# Designing a minibinder against a bacterial DUF2239 family protein

The binder covers a surface where the target's helices meet a stretch of strands and loops. The target is a bacterial DUF2239 family protein, possibly just one domain of it, and the binder is a 70-residue design with two helices.

Target sequence: MAWLDTPCTAFEGGQCIASGALNDVAPRAKAAVDLAASSTAPLPVLVFSDASSETIELDWRGTPEVFSNRLVQLAAALDAVAVPDTSASDDWADTASTDAEVPRGPGRPKLGVVAREVTLLPRHWEWLAGQPGGASVALRKLVEVARRDSVQKDRVRRCSAAGYKFMATMAGHEPAFEEASRALFAGDRAGFEARIAGWPIDVQTHLKKILADAFQA

Starting binder: DDEDEADEELLRAQRDWLEDAARLIARLIRILIDGENFSANQLRQLLHFADRFRRESAWFRRFLRELIAR

This is the structural model for those sequences.
Amino acid sequence: MAWLDTPCTAFEGGQCIASGALNDVAPRAKAAVDLAASSTAPLPVLVFSDASSETIELDWRGTPEVFSNRLVQLAAALDAVAVPDTSASDDWADTASTDAEVPRGPGRPKLGVVAREVTLLPRHWEWLAGQPGGASVALRKLVEVARRDSVQKDRVRRCSAAGYKFMATMAGHEPAFEEASRALFAGDRAGFEARIAGWPIDVQTHLKKILADAFQA
Amino acid sequence: DDEDEADEELLRAQRDWLEDAARLIARLIRILIDGENFSANQLRQLLHFADRFRRESAWFRRFLRELIAR
């Protein structure tokens, strides 16, 4: 994924001023920064990655054209050193075990399972042998369930971490911040929503968006 | 168990935020020291994160005291 395609959201103080791909958000954030230069009480403009809530730091100096040229040069540099996103290919990486292809007879064998030797305790083998379909079927089902649960737990952790980072930056002064933080990591949606209800509406809306998967654990 | 795991995840999130904020603050200070022109928004970002760093580290210290008291 190109860096300028990064989903992000820009805030001026507590108000969302743009959301979408960085290429679309950055010029609008730059306009807000420039307009704030003539304000008597300007607020910081912050741009957050939607996935992680890390602040996207931009060099706001100069005209919009100078800013845009600098942004394009930074994107080219970052894209040139980027490693392909392997986190989105976790499922692909799990199927990569088939890259050790076994020689085949005439025509193509059906690829579905690969034999490997494993060592388990005797009580584990006894239990597996007693399962419907035998040990191999039971192991495959158990591994698939564990893999799916691990992917889900990782998704919850990432969303919760992103939610915390955003609210620590944007709402750390709010009286309910500590209780909201505890509710977030406890998986308590109702408690969390109750505690953020007094926060700026755009902050609440963004939290609902980035935390969509955080309370399904 | 589940409460211990939630406490550990909260503590990890607090640490990660403090580390990220400290890196940002250090970068912004280096820009100032190097004598380069900087935008007013970068200075406002510095003030914003310095204030939040103070608040979050105070809460982090209280959270640690609660864990020690267990």

All structures and binding effects here are computed, and nothing has been measured. Each candidate is made from the running best and compared with it. Mutations are always in the binder, and the residues they touch belong to the target.

## Phe185 and the strand at Val45

Q: Binder Glu9 forms a salt bridge with target Arg157 and rests on Phe185, while binder Arg12 has no lasting contact. What do E9A and R12E do?

A: They are predicted to be beneficial, and this candidate becomes the running best. Ala9 gives up the salt bridge but still touches Phe185, and Glu12 stays unengaged. Alanine suits a helix, and removing Arg12 may ease repulsion from target Arg157, but neither effect is isolated.

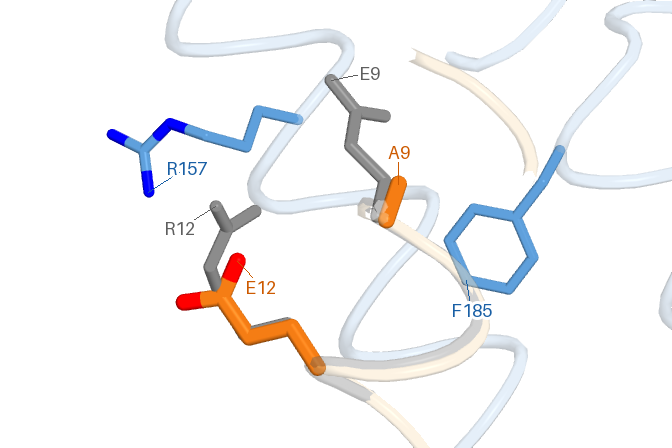
E9A and R12E with target Arg157 and Phe185; close-ups show old side chains in gray, new ones in orange and target residues in blue. Each close-up shows one of several predicted models, with close polar atoms joined by dashes; the discussion ignores those that don't recur across predictions.

Q: Binder Asn41 sits against target Val33, Val45 and Trp60 and hydrogen-bonds to the Val45 backbone. Binder Arg44 lies along Pro42, Leu43 and Pro44. How do N41G and R44M fare?

A: Predicted affinity decreases sharply. The binder shifts, with Gly41 only grazing Leu58 and Trp60, and Met44 grazing Val33 and Val45. Glycine has no side chain to fill the site or make the hydrogen bond, which probably loosens this end.

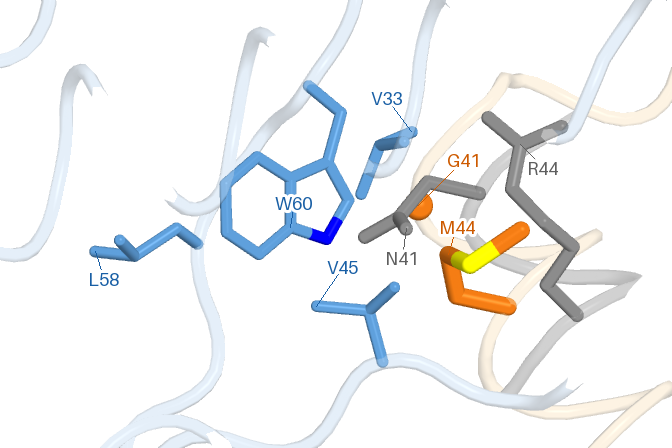
N41G and R44M with target Val33, Val45, Leu58 and Trp60.

Q: Binder Gln14 touches target Tyr164, and binder Gln45 touches Leu46. Binder Arg52 leans on His173 and hydrogen-bonds to it and to the Thr169 backbone. What follows from Q14N, Q45N and R52I?

A: The calculation strongly disfavors them. Both asparagines keep their partners and add hydrogen bonds, Asn14 to Tyr164 and Asn45 to the Val45 backbone. Ile52 rests on Thr169 but loses His173, a possible cost of being shorter.

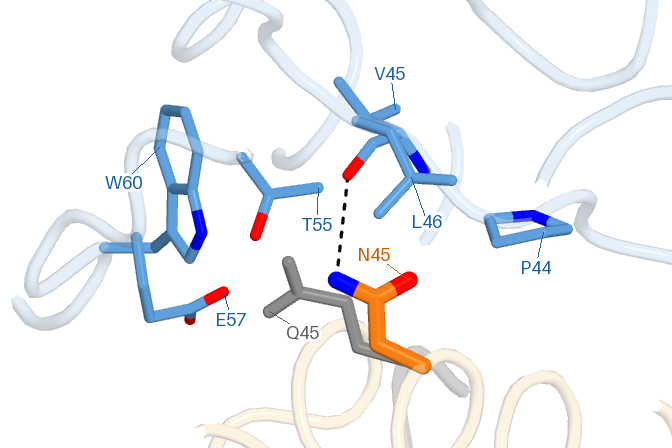
Q45N with target Pro44, Val45, Leu46 and Trp60.

## The Tyr164 helix and neighboring loops

Q: Binder Ala13 fits against target Tyr164 and Phe185, and binder loop residue Ser39 brushes Trp60 and Arg61. What happens with A13L and S39W?

A: The pair is predicted to destabilize the complex severely. No reliable binding arrangement emerges, so new contacts cannot be read. Either larger side chain could cause crowding.

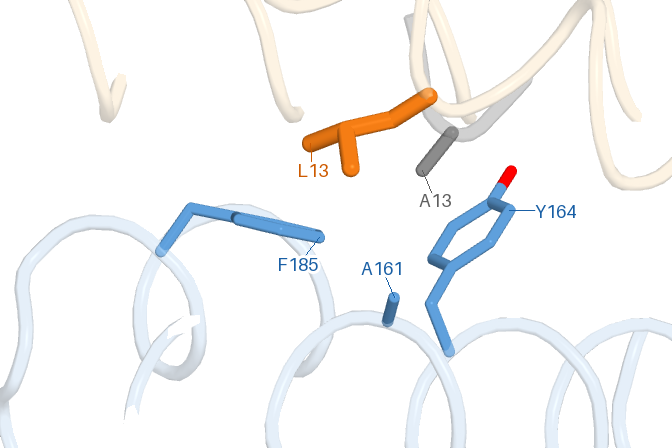
A13L with target Ala161, Tyr164 and Phe185.

Q: Binder Trp17 covers target Lys165, Ala168 and Thr169, hydrogen-bonding to the last. Binder Asp20 pairs with Lys165 near the like-charged Glu54, and binder Arg52 holds Thr169 and His173. What about W17Y, D20E and R52K?

A: This candidate is predicted to be highly deleterious. Tyr17 keeps the packing without the hydrogen bond, Glu20 leaves Lys165 and presses against Glu54, and Lys52 retains only a hydrogen bond to His173. Losing a salt bridge while staying beside a like charge is a plausible penalty.

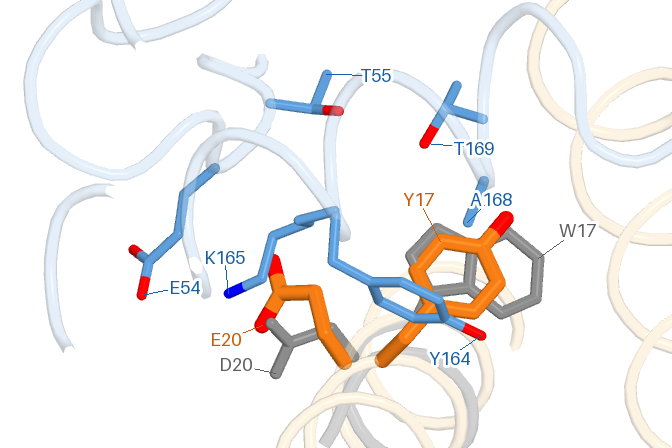
W17Y and D20E with target Glu54, Lys165, Ala168 and Thr169.

Q: Binder Arg27 forms a salt bridge with target Glu57, binder Arg52 engages Thr169 and His173, and binder Arg55 lies on His173. How does the complex respond to R27Y, R52T and R55S?

A: Predicted affinity falls steeply. Tyr27 hardly meets Glu57, Thr52 skims Ala168 and Thr169, and Ser55 has no lasting partner. Losing the charge pair and the reach to His173 probably both matter.

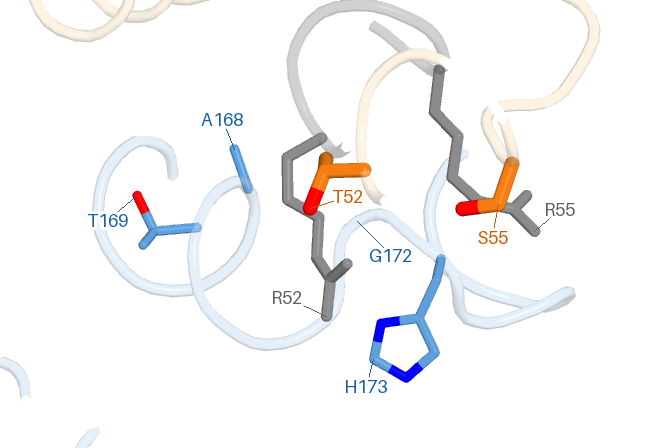
R52T and R55S with target Ala168, Thr169, Gly172 and His173.

Q: Binder Asn41 nestles among target Val33, Val45 and Trp60, binder Arg52 spans Thr169 and His173, and binder Glu56 hydrogen-bonds to Tyr164. What comes of N41H, R52H and E56Y?

A: The trio is heavily disfavored by the calculation. His41 keeps only Val33, and His52 keeps Thr169 but not His173, although Tyr56 preserves the bond to Tyr164. The imidazole rings may fit these sites less well than the residues they replace.

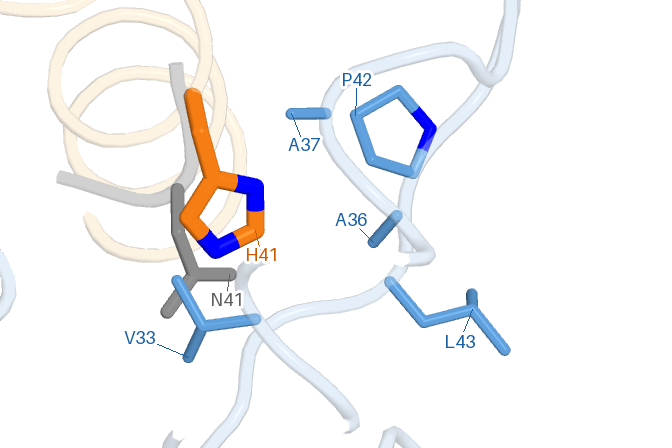
N41H with target Val33, Pro42 and Leu43.

Q: Binder Leu24 touches target Glu57, binder Phe49 rests on Thr169, and binder Glu56 bonds to Tyr164. What is the effect of L24V, F49N and E56K?

A: A large destabilization of the complex is predicted. Lys56 trades Tyr164 for a salt bridge with Glu178, Val24 loses contact, and Asn49 scarcely reaches Thr169. The new charge pair apparently cannot offset the other changes.

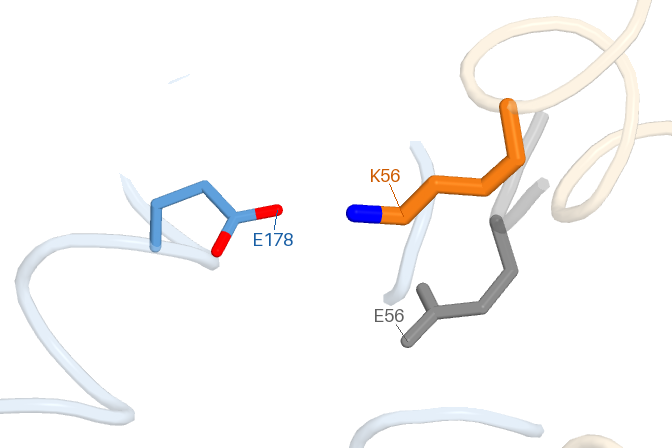
E56K with target Glu178.

Q: Binder Ala6 touches target Phe185, binder Asp20 pairs with Lys165, and binder Phe49 meets Thr169. How do A6R, D20F and F49L compare?

A: Predicted affinity decreases greatly. Arg6 adds a hydrogen bond to the Phe185 backbone and contact with Ala186. However, Phe20 lies on Thr55 with no charge to offer Lys165, and Leu49 loses Thr169. These losses likely outweigh the gains.

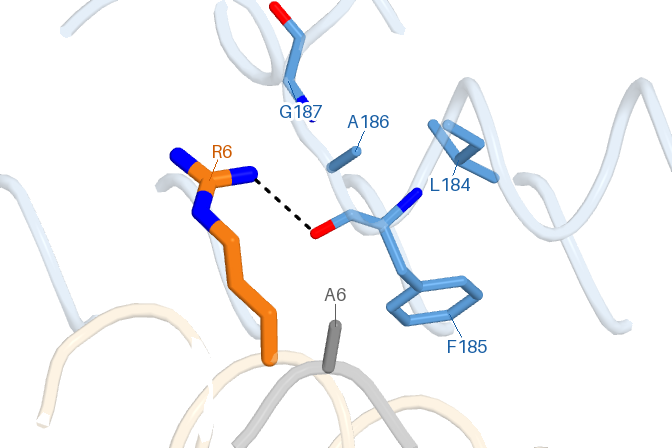
A6R with target Leu184, Phe185 and Ala186.

Q: Binder Ala6 sits on target Phe185, and binder Arg52 bonds to Thr169 and His173. What do A6S and R52I bring?

A: They are predicted to be deleterious, though less so than the preceding candidate. Ser6 swaps packing for a hydrogen bond to the Phe185 backbone. Ile52 again touches Thr169 and misses His173, suggesting that a branched side chain lacks the reach.

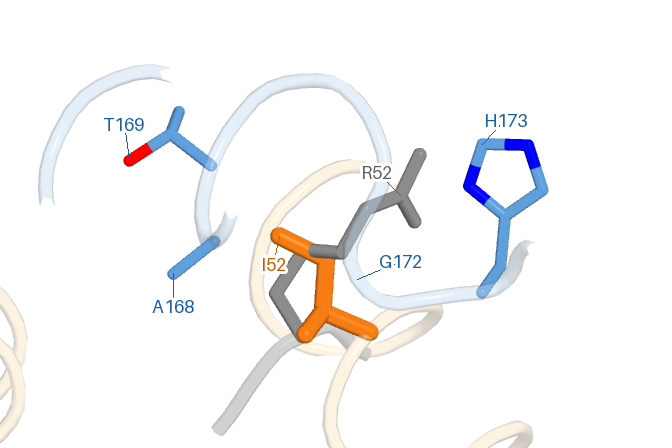
R52I with target Ala168, Thr169, Gly172 and His173.

## The Phe177 helix and the Trp60 loop

Q: Binder Gln14 touches target Tyr164, and binder Trp59 spreads over Phe177, Glu178 and Ser181. Where do Q14N and W59L lead?

A: The calculation disfavors them by a wide margin and finds no dependable pose. Since Asn14 appeared earlier in a docked candidate, suspicion falls on Leu59, which offers much less surface than an indole ring.

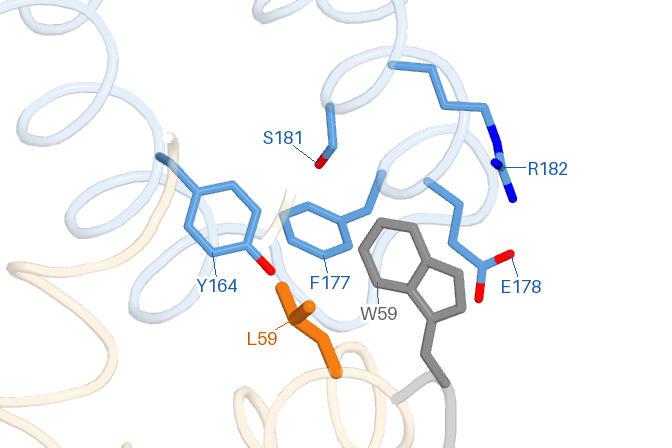
W59L with target Tyr164, Phe177, Glu178 and Ser181.

Q: Binder Asp20 pairs with target Lys165, and binder Asn41 bonds to the Val45 backbone beside Val33 and Trp60. What results from D20E and N41I?

A: The change is predicted to be very deleterious, and the binder's placement becomes uncertain. Isoleucine cannot make asparagine's side-chain hydrogen bond, and Glu20 missed Lys165 before, so both may contribute.

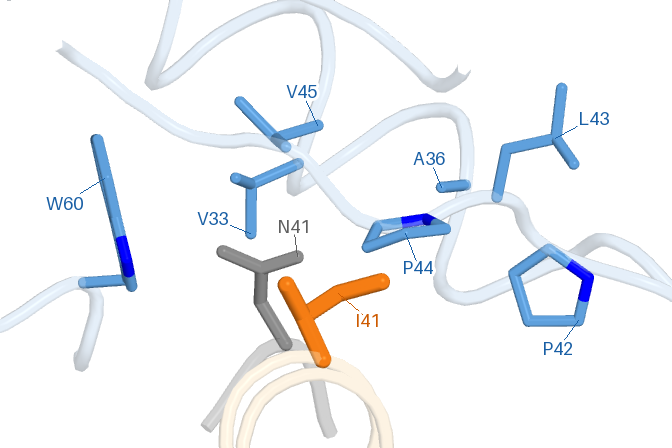
N41I with target Val33, Val45 and Trp60.

Q: Binder Gln14 meets target Tyr164, binder Arg27 pairs with Glu57, and binder Ser39 lightly touches Trp60 and Arg61. How are Q14Y, R27N and S39W judged?

A: They are predicted to destabilize the complex greatly, leaving no trustworthy pose. Both candidates with Trp39 behave this way, hinting that bulk is unwelcome there, although neither tests it alone.

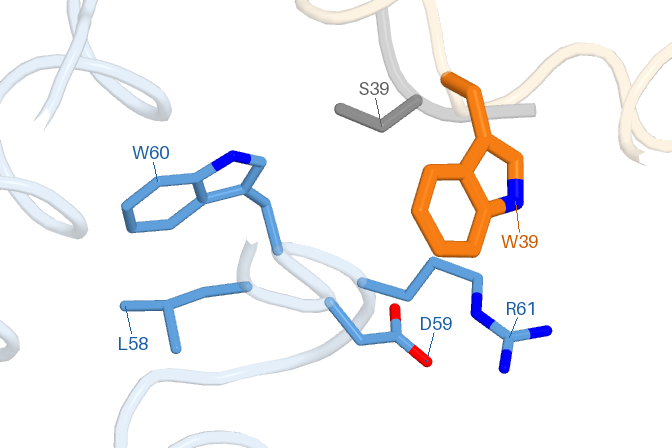
S39W with target Leu58, Asp59, Trp60 and Arg61.

## Around Pro44 and His173

Q: Binder Asn37 grazes target Arg61, while binder His48 rests on Pro44 and hydrogen-bonds to the Thr169 backbone. What do N37I and H48I change?

A: Predicted affinity drops a long way. Ile37 has no stable contact, and Ile48 keeps Pro44 but cannot bond to Thr169. Binder Arg52 also loses its hydrogen bonds, so His48 may help organize this region.

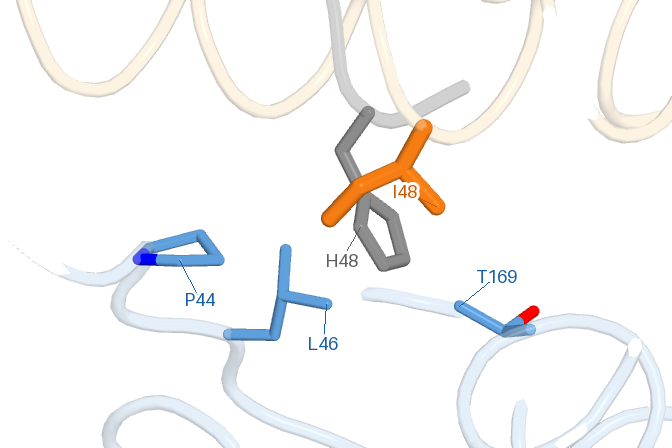
H48I with target Pro44, Leu46 and Thr169.

Q: Binder Leu24 touches target Glu57, binder Arg44 lines Pro42, Leu43 and Pro44, and binder Arg52 bonds to Thr169 and His173. What happens with L24I, R44L and R52K?

A: The calculation favors this candidate, and it becomes the running best. Ile24 only brushes Thr55 and Glu57, Leu44 keeps arginine's nonpolar partners, and Lys52 lies on Gly172 and His173 without the hydrogen bonds. Leucine plausibly suits the hydrophobic loop, while lysine still reaches His173, but credit cannot be divided.

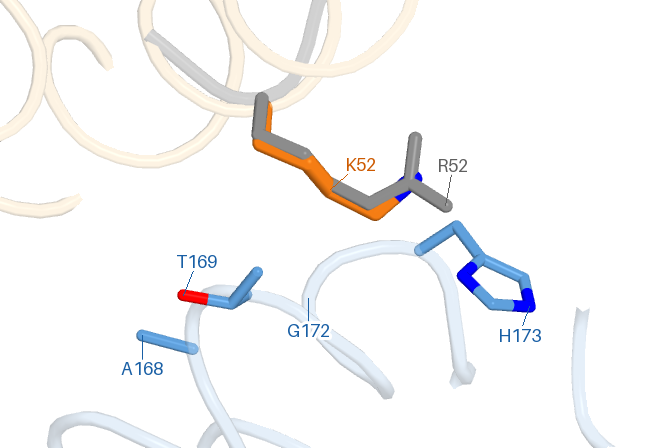
R52K with target Ala168, Thr169, Gly172 and His173.

Q: Binder Asn41 contacts target Val33, Val45 and Trp60, and binder Arg55 leans on His173. How do N41H and R55Y perform?

A: The pair is predicted to be strongly deleterious. This time His41 reproduces asparagine's contacts, including the backbone hydrogen bond, whereas Tyr55 leaves His173 and skims Gly172 and Glu178. That loss may matter, but the contacts do not fully explain so large an effect.

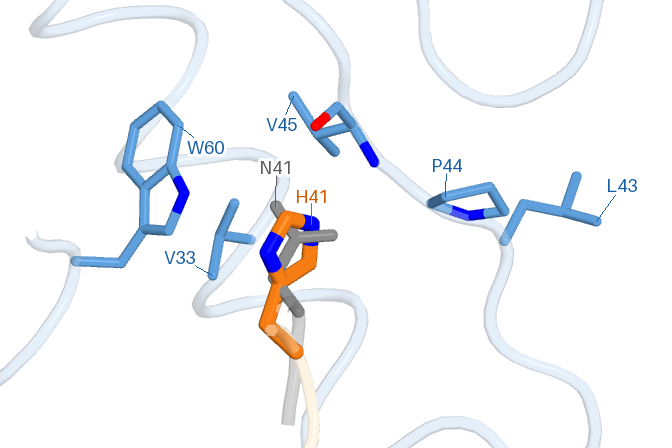
N41H with target Val33, Val45 and Trp60.

## What this target wants

The best design overall carries E9A, R12E, L24I, R44L and R52K. The calculation favors it greatly over the start and models its interface with confidence.

Final binder: DDEDEADEALLEAQRDWLEDAARIIARLIRILIDGENFSANQLLQLLHFADKFRRESAWFRRFLRELIAR

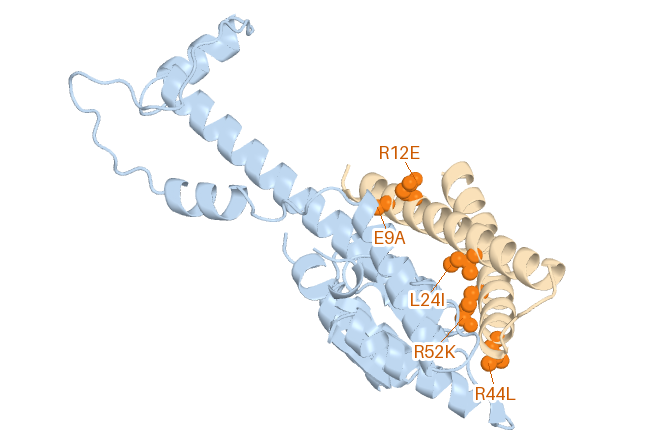
The whole final complex, with the target pale blue, the binder pale orange and side chains that differ from the start as orange spheres.

Mutations were never tested singly, so preferences at individual positions are inferences. On the binder's first helix, the predictions favor alanines at 6, 9 and 13, together with Leu10, against target Phe185 and neighboring Tyr164. Binder Trp17 covers target Lys165, Ala168 and Thr169, while binder Asp20 and Arg27 supply charges opposite to target Lys165 and Glu57.

On the second helix, they favor a compact polar Asn41 bonding to the target's Val45 backbone, a nonpolar Leu44 on the target's Pro42 loop, and His48 and Phe49 beside target Thr169. Binder positions 52 and 55 suit long, flexible basic side chains that reach target His173. Binder Glu56 bonds to target Tyr164, and binder Trp59 provides a broad ring against the target's Phe177 helix.

The predictions disfavor candidates that add bulk at binder positions 13 or 39, replace Asp20 or Asn41, shrink the aromatics at 17, 49 or 59, or lose the reach to target His173. An extra hydrogen bond or salt bridge does not rescue any of these.